Nanobody design against a plasmid stabilization protein from Gammaproteobacteria

Target sequence: MANYLVQKAASFRLDEIYQYSLNQWGEKKAKVYISELFDTFSTIEKNKLLSRSIPSEFSVRGYYYQHKKHFVYWKYLKSGEIGIVTILHQRMHQLKHFKNLPVV

Starting nanobody, numbered sequentially along the chain: QVQLVESGGGLVQAGDSLRLACAASGITDLIGWMGWFRQAPGKEREYIARIYPNGGSTYYADSVKGRYTISRDNAKNTAYLQMNSLKPEDTANYYCAANVILLGSGGIYQEDYWGQGTQVTVSS

Structure prediction before any mutation:
């Protein structure tokens, strides 16, 4: 049904974002924000041209898309589906983080 | 445990309208999209409508576009399918589906749930 896969690293990052949001904004807003991130994954899948390429200098093929204060990193899988690799806060959106992206 | 219960099916004449409801219960987590499938006798299941929680964006299959409207009430965890200008070809078992986002330590995951179905029969 979903045409994207949330990889393990992204699943853990979603939980970290949720826990932080609970502490900062409370349960209602935290749940809304998580649901917005999942809607963003669907937007990425439906319109891949909205994403930007990760700079080639990092020898990592992939793309990213910004939703509010977070960057969603994704790649094509062998199946033809997209994989949501990880999610980073905008303050952590730096070139060094591309080197730490999961291969799979 | 999450359960989806459909209601509002029945026997109607061509040109009539029906409104289906899908109530989700047992929710301790977050519901993402909600949607509807249908399956006519001897045919494959068809995914006909979907609605997202934020901003209420929607999807419709071409077979129902313009005649069906999906909506949701997030406070009640309920989705509705308004079906207008019904045709005999719309006769099917209608299933609700929901994407549940499982919140908790050790990761956030998704699971899809289905209801038991409600029959819609449209006579000439």
């Amino acid at each position: 049904m979903a045409n994207y896969l949330v990889q393990k690293a992204a699943s853990f990052r979603l939980d970290e974002i949720y826990q932080y949001s609970l502490n900062q904004w409370g349960e209602k807003k935290a749940k809304v924000y998580i649901s917005e991130l999942f809607d963003t994954f669907s937007t990425i899948e439906k319109n891949k041209l909205l994403s930007r390429s990760i700079p080639s200098e990092f020898s990592v093929r992939g793309y990213y898309y910004q939703h509010k204060k977070h960057f969603v990193y994704w790649k094509y899988l062998k199946s033809g589906e997209i994989g949501i690799v990880t999610i980073l806060h905008q303050r952590m959106h730096q070139l060094k983080h591309f080197k730490n992206l999961p291969v799979v | 445990q999450v359960q989806l219960v459909e209601s509002g099916g029945g026997l109607v004449q061509a040109g009539d309208s029906l409104r289906l409801a899908c109530a989700a219960s047992g929710i301790t987590d977050l519901i993402g999209w909600m949607g509807w499938f249908r399956q006519a006798p001897g045919k494959e299941r068809e995914y006909i409508a979907r609605i997202y929680p934020n901003g209420g964006s929607t999807y419709y299959a071409d077979s129902v576009k313009g005649r069906y409207t999906i909506s949701r009430d997030n406070a009640k965890n309920t989705a509705y399918l308004q079906m207008n200008s019904l045709k005999p070809e719309d006769t099917a078992n209608y299933y609700c589906a929901a994407n549940v986002i499982l919140l908790g330590s050790g990761g956030i995951y998704q699971e899809d749930y289905w209801g038991q179905g409600t029959q819609v029969t449209v006579s000439s």

All structures and effects described here come from computational prediction, and none has been confirmed by experiment.

Round 1. L103T was made in CDR3 of the starting nanobody, the first template, where the leucine rested against target Y18 and K31. The predicted effect was strongly negative, and the substitution was dropped. The variant could not be placed reliably on the target. Threonine is shorter and more polar, so it probably could not cover the tyrosine ring and the hydrocarbon part of the lysine.

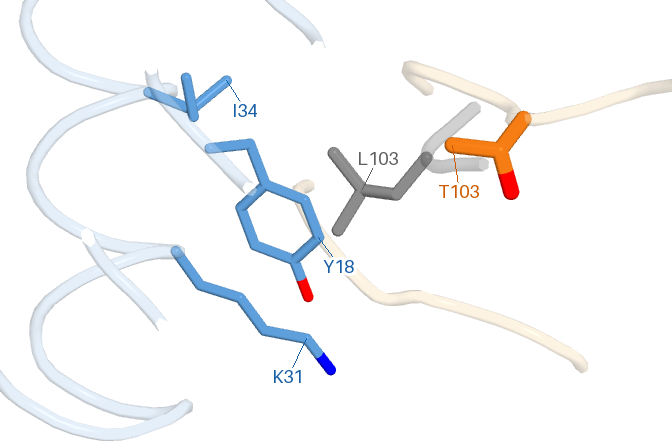
L103T laid onto the template's pose near target Y18, K31 and I34, with the old side chain gray, the new one orange and target residues blue. Only one of the repeated predictions is pictured each time, with dashes for its possible hydrogen bonds; the text goes by what most predictions agree on, which may be fewer bonds.

Round 2. S105G and Y109T were combined in CDR3. S105 had no consistent contact, and Y109 only grazed target S11 and F12. Predicted binding was essentially unchanged, so the template stayed. G105 was likewise free of the target, while T109 just brushed target S11. Neither original side chain appeared to contribute much.

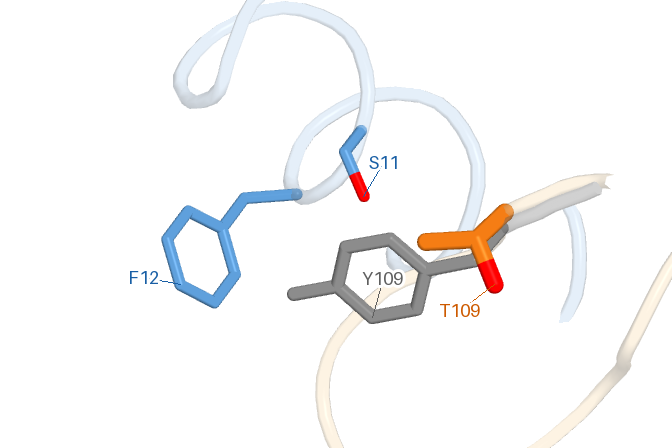
Y109T beside target S11 and F12.

Round 3. L30I altered a CDR1 leucine that lay against K31, I34 and S35 on a target helix. The modelled interaction got stronger, and this variant became the template. I30 kept the contacts with target K31 and I34 but gave up S35. The contacts alone did not explain the gain, though isoleucine, which branches nearer the backbone, may have fitted this patch more neatly.

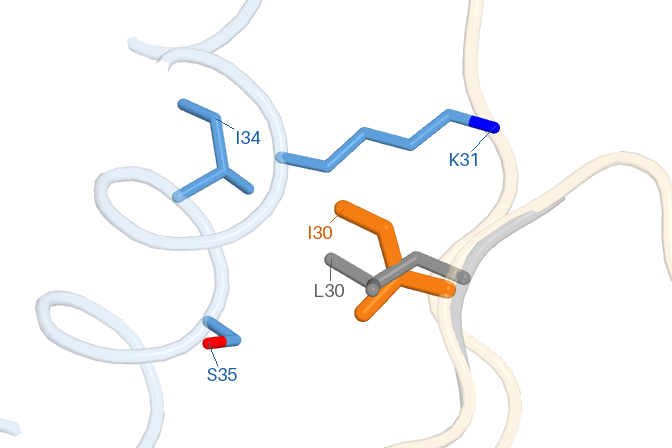
L30I with target K31, I34 and S35.

Round 4. P53S in CDR2 was paired with I108Y in CDR3. P53 touched target D39. I108 sat among target L14, D15, Y18, I34 and F38, and its backbone hydrogen-bonded to target S11. The variant was a much poorer predicted binder and was discarded. No dependable complex emerged. Tyrosine may have been too large for the mostly hydrophobic site around the isoleucine, although the loss of the proline could also have contributed.

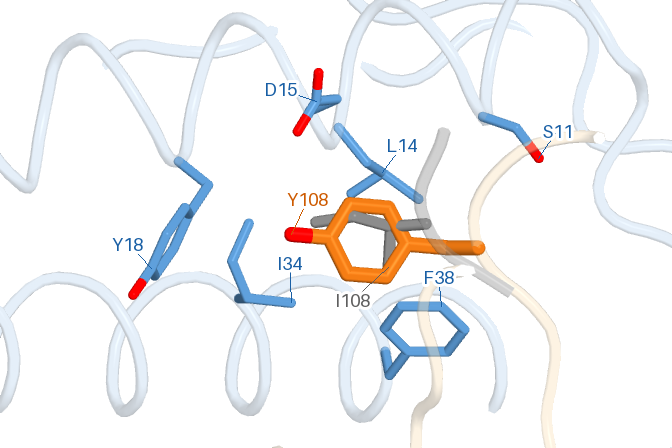
I108Y among target S11, L14, D15, Y18, I34 and F38.

Round 5. P53M replaced the proline next to target D39, and G107P replaced a CDR3 glycine that skimmed target S11, F12 and D15. There was no clear change in predicted binding, and neither was kept. P107 settled against target S11 and F12, while M53 found no lasting partner. Binder Y52 gained a hydrogen bond to target S42, but binder N54 traded its hydrogen bonds to target S35 for simple contact and left E36. Gains and losses may have cancelled.

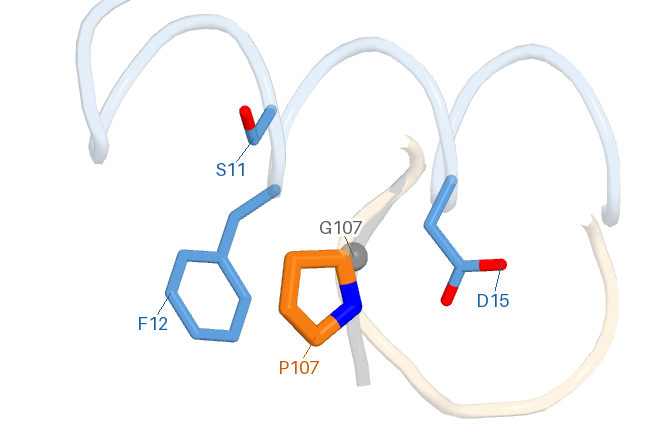
G107P next to target S11, F12 and D15.

Round 6. R50S and N54Y were both in CDR2. R50 lay against target M1 and hydrogen-bonded to its backbone, while N54 hydrogen-bonded to target S35 and D39 and touched E36. Predicted binding was reduced, and the template was retained. S50 hardly reached target M1, and Y54 leaned on target V32 and S35 without the asparagine's hydrogen bonds. New contacts from binder Y47, Y52 and Y59 to target M1, S42 and K46, respectively, apparently did not make up for the polar interactions lost at the two positions.

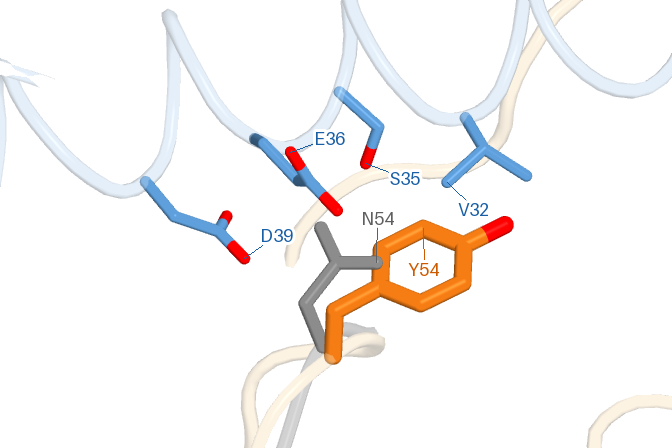
N54Y with target V32, S35, E36 and D39.

Round 7. T28G, P53G, N54G and G106S spanned all three CDRs. T28 and G106 lightly touched target K31 and F12, respectively, P53 met target D39, and N54 hydrogen-bonded to target S35 and D39. The modelled interaction became far weaker, and the set was rejected. The binding position was too uncertain to read. Adjacent glycines would have removed the asparagine's amide and might have loosened CDR2, but no single substitution could be blamed.

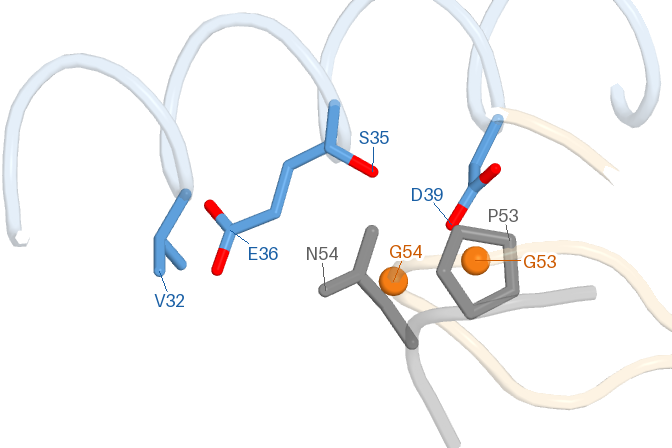
N54G and P53G near target V32, S35, E36 and D39.

Round 8. I30L and W33F in CDR1 came with N54S and I108Y. I30 contacted target K31 and I34, W33 grazed target M1, N54 bonded to target S35 and D39, and I108 filled the site between target L14, Y18 and F38. The predicted effect was heavily negative, and nothing was carried forward. No trustworthy arrangement was found. The set undid the gain of round 3 and repeated the bulky tyrosine of round 4, so there were several plausible causes.

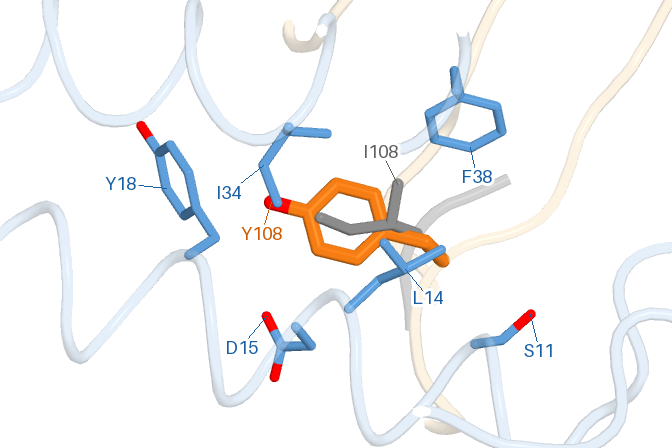
I108Y with target S11, L14, D15, Y18, I34 and F38.

Round 9. Y52Q and I108Q introduced glutamine into CDR2 and CDR3. Y52 lay along target D39 and S42 and hydrogen-bonded to K46, while I108 occupied its hydrophobic site. Predicted binding fell sharply, and the template stood. The complex could not be modelled with confidence. Burying a polar amide against target L14, I34 and F38 would probably be costly, though removing the binder's aromatic ring at 52 may also have mattered.

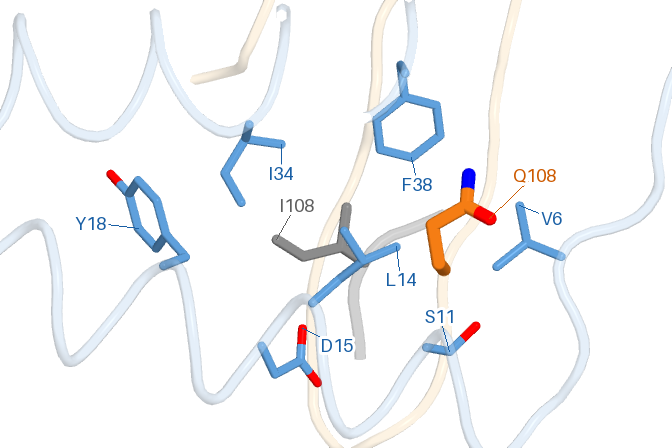
I108Q surrounded by target V6, S11, L14, D15, Y18, I34 and F38.

Round 10. I101N and I108Y changed two CDR3 isoleucines that both touched target F38, with I108 also reaching L14, D15, Y18 and I34. This was a far poorer predicted binder and was set aside. Its placement was unresolved. Asparagine is an unlikely partner for a phenyl ring, and tyrosine at binder position 108 had now given this result with different companions, suggesting a size limit there, although it was not tested alone.

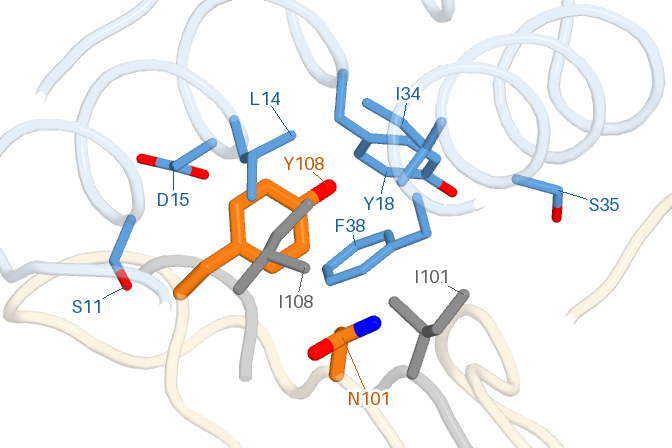
I108Y and I101N with target S11, L14, D15, Y18, I34, S35 and F38.

Round 11. G107P was tried by itself, replacing the glycine that brushed target S11, F12 and D15. The predicted effect was neutral, and the glycine remained. As in round 5, the proline ring lay against target S11 and F12. The loop evidently accepted the more rigid residue, but closer contact alone brought no clear benefit.

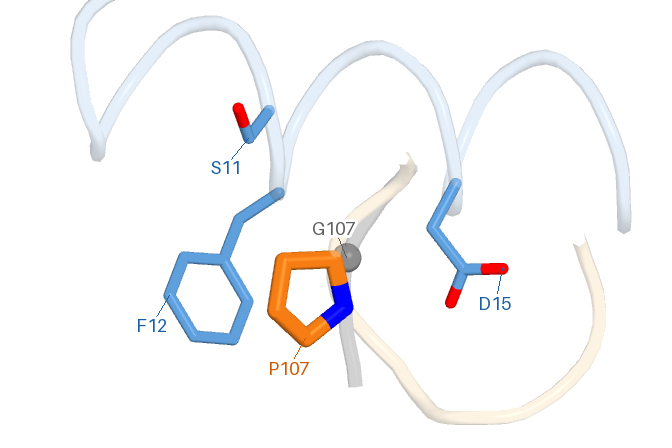
G107P beside target S11, F12 and D15.

Round 12. G55N in CDR2 accompanied G107V, I108V and Y109T in CDR3. G55 had no regular contact, G107 skimmed target S11, F12 and D15, I108 filled its hydrophobic site, and Y109 touched target S11. Predicted binding stayed about level, and the set was not adopted. V108 kept the backbone pairing with target S11 and contact with L14, D15 and F38, but fell short of Y18 and I34. V107 met target F12, N55 grazed target D39, and T109 lost contact. Binder P53 left target D39, and binder N54 stopped hydrogen-bonding to target S35. A smaller aliphatic residue thus seemed tolerable at 108, at least in this combination.

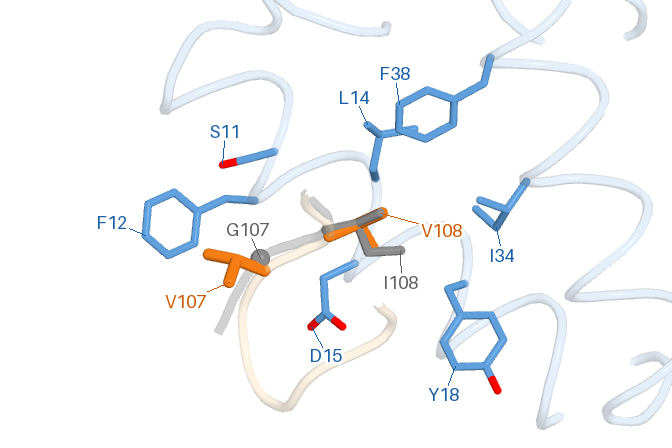
I108V and G107V with target S11, F12, L14, D15, Y18, I34 and F38.

Round 13. G32H added a side chain at a CDR1 position that had no steady partner. The modelled interaction was about as strong as before, so the template did not change. H32 lay against target F38 and D39 and hydrogen-bonded to D39, a natural role for a polar ring. Binder Y59 reached target K46, but binder N54 lost its bond to the backbone of target S35, which may have offset the additions.

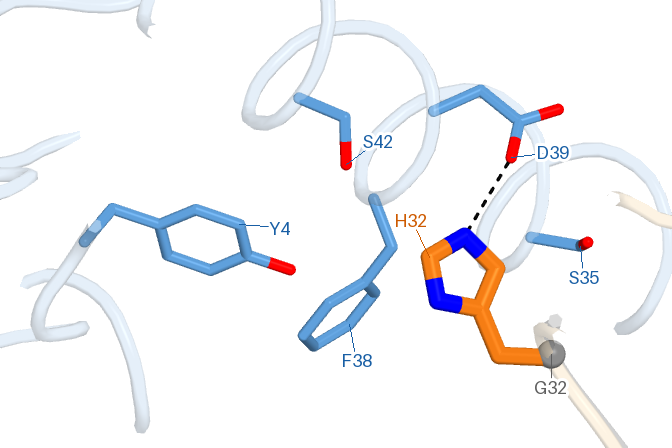
G32H near target Y4, S35, F38, D39 and S42.

Round 14. G32H, G55N, S57A and G107P were made together. G32 in CDR1 and G55 and S57 in CDR2 had no consistent contacts, and G107 lightly touched target S11, F12 and D15. Predicted binding improved, and all four entered the template. H32 touched target F38 and bonded to D39, P107 rested on target S11 and F12, N55 grazed target D39, and A57 stayed clear. Binder P53 left target D39, and binder N54 touched target S35 without hydrogen bonds. G32H and G107P had each been neutral alone, so small gains may have added up, perhaps with loop stiffening from replacing glycines. No one substitution could be credited.

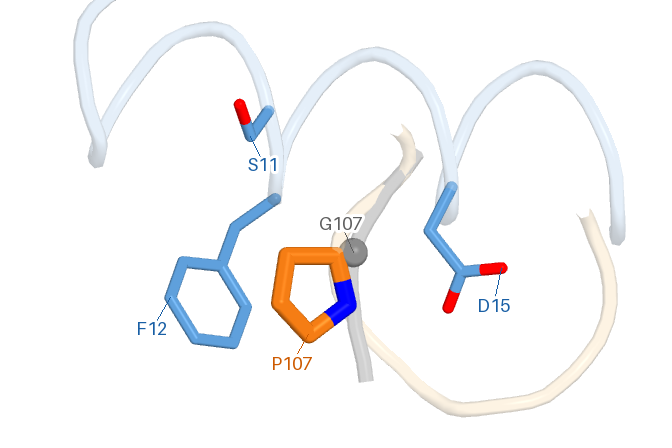
G107P with target S11, F12 and D15.

Round 15. P53M in CDR2 and L102I in CDR3 changed residues that had no steady target contact in this template. The variant was a better predicted binder and became the new template. Neither new side chain engaged the target. Binder W33 came to rest on target M1, and binder I108 lost a backbone hydrogen bond to target S11, although their backbones remained paired. The contacts offered no clear explanation, and the effect may have been indirect, through loop shape.

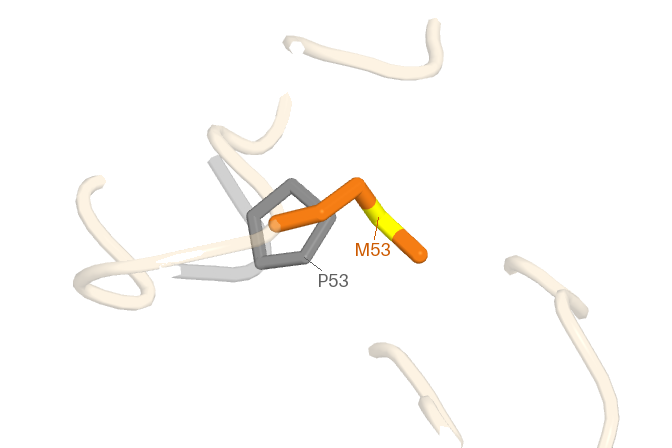
P53M, with no target residue close enough to be drawn.

Round 16. I101M replaced the CDR3 isoleucine that lay against target F38. The modelled interaction weakened greatly, and the isoleucine was kept. M101 reached target I34 and S35 as well as F38, and binder I108 regained its bond to target S11. However, binder T28 lost a backbone hydrogen bond to target K31, and binder R50 lost contact with target M1. The longer side chain may have nudged the nanobody out of position despite touching more of the target.

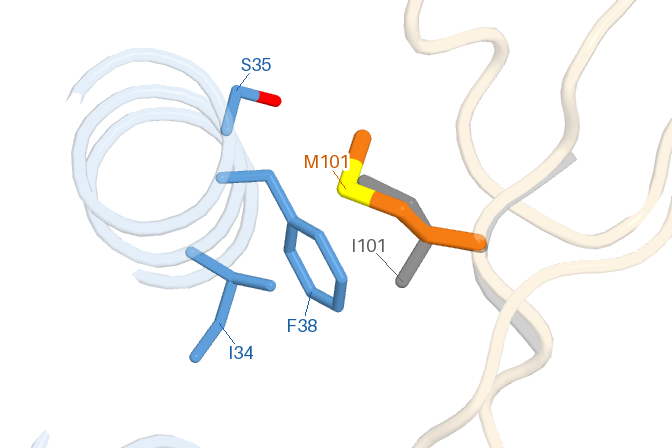
I101M against target I34, S35 and F38.

Round 17. H32K, R50L, G106A and Q110H involved all three CDRs. H32 touched target F38 and bonded to D39, R50 lay on target M1 near the like-charged K46, G106 grazed target D15, and Q110 bonded to target Y4 while touching F38. Predicted binding was severely reduced, and the set was discarded. No credible binding geometry was obtained. Any relief of charge repulsion was presumably outweighed by disturbing several contacts at once.

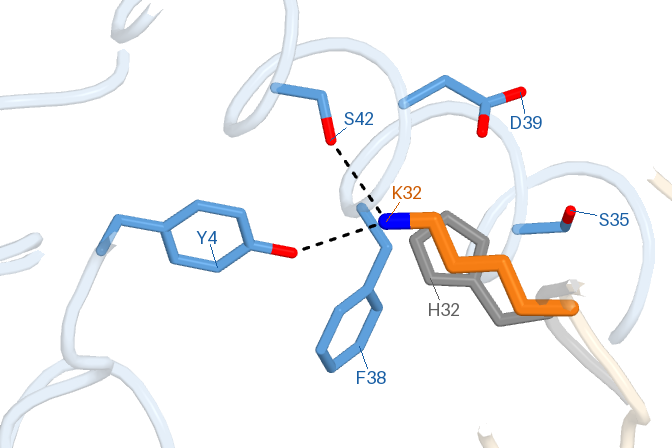
H32K near target Y4, S35, F38, D39 and S42.

Round 18. N54T was paired with Q110K. N54 touched target S35 and hydrogen-bonded to D39, while Q110 lay against target Y4 and F38 and hydrogen-bonded to Y4. The predicted effect was negative, and the template was kept. T54 reproduced the asparagine's contacts. K110 retained the hydrogen bond and the contact with target F38 but no longer lay against Y4. A charge may suit this aromatic patch less well than a neutral amide, though the threonine could have shared the cost.

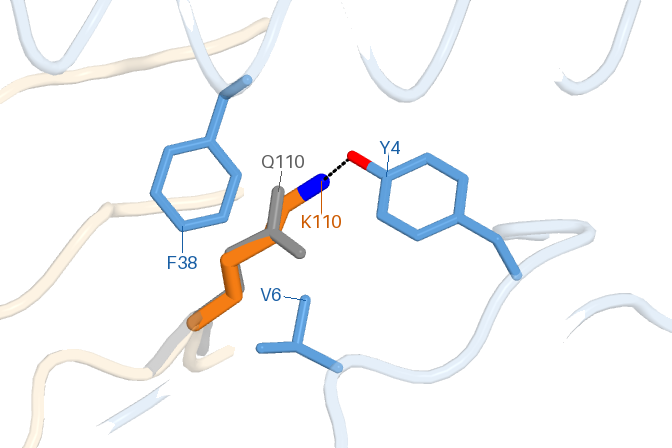
Q110K with target Y4, V6 and F38.

Round 19. G106N replaced a CDR3 glycine that just reached target D15. The result was a poorer predicted binder, and it was not kept. N106 only brushed target F12 and D15, and binder Y52 gained contact with target S42. These contacts did not account for the decline. The loop may need glycine's backbone freedom here, which would also fit the serine and alanine variants of rounds 7 and 17.

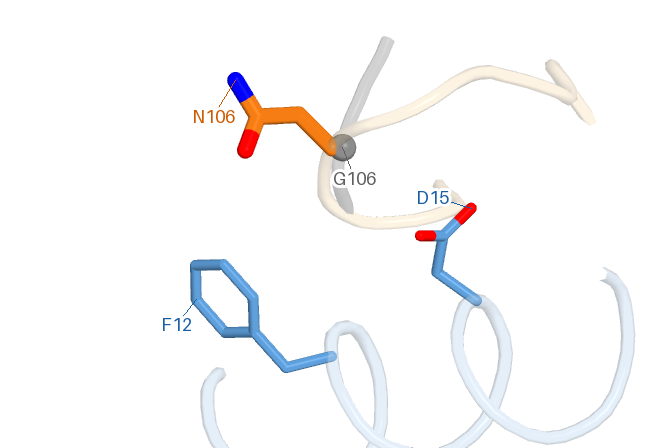
G106N beside target F12 and D15.

The best design came from round 15 and carried L30I, G32H, P53M, G55N, S57A, L102I and G107P. Its predicted binding was greatly improved over the start, and its interface was modelled with confidence.

Final nanobody: QVQLVESGGGLVQAGDSLRLACAASGITDIIHWMGWFRQAPGKEREYIARIYMNNGATYYADSVKGRYTISRDNAKNTAYLQMNSLKPEDTANYYCAANVIILGSGPIYQEDYWGQGTQVTVSS

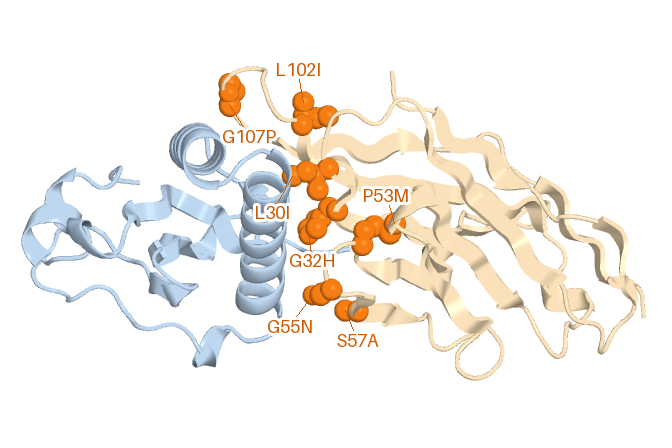
The whole final complex, with the target pale blue, the binder pale orange and side chains that differ from the start as orange spheres.

Against this target, the predictions favored aliphatic side chains of the right shape on the helical surface formed by L14, Y18, K31, I34 and F38. On the binder, that meant isoleucine at 30 and 101, leucine at 103, and isoleucine or possibly valine at 108, whose backbone paired with target S11. Around this core, the favored design offered target D39 hydrogen bonds from binder H32 and N54, met target Y4 with the neutral amide of binder Q110, and surrounded target M1 with binder W33, F37, Y47 and R50. Binder P107 lay against target S11 and F12 and helped, if at all, only in combination, while binder positions 105 and 109 appeared permissive.

The predictions argued against threonine at binder position 103, methionine at 101 and replacing the glycine at 106. With less certainty, since these came only in combinations, they also disfavored bulky or polar residues at 108 and replacing binder R50, N54 or Q110. Extra contacts were a poor guide by themselves, and the favored designs preserved the hydrophobic fit while adjusting the loops around it.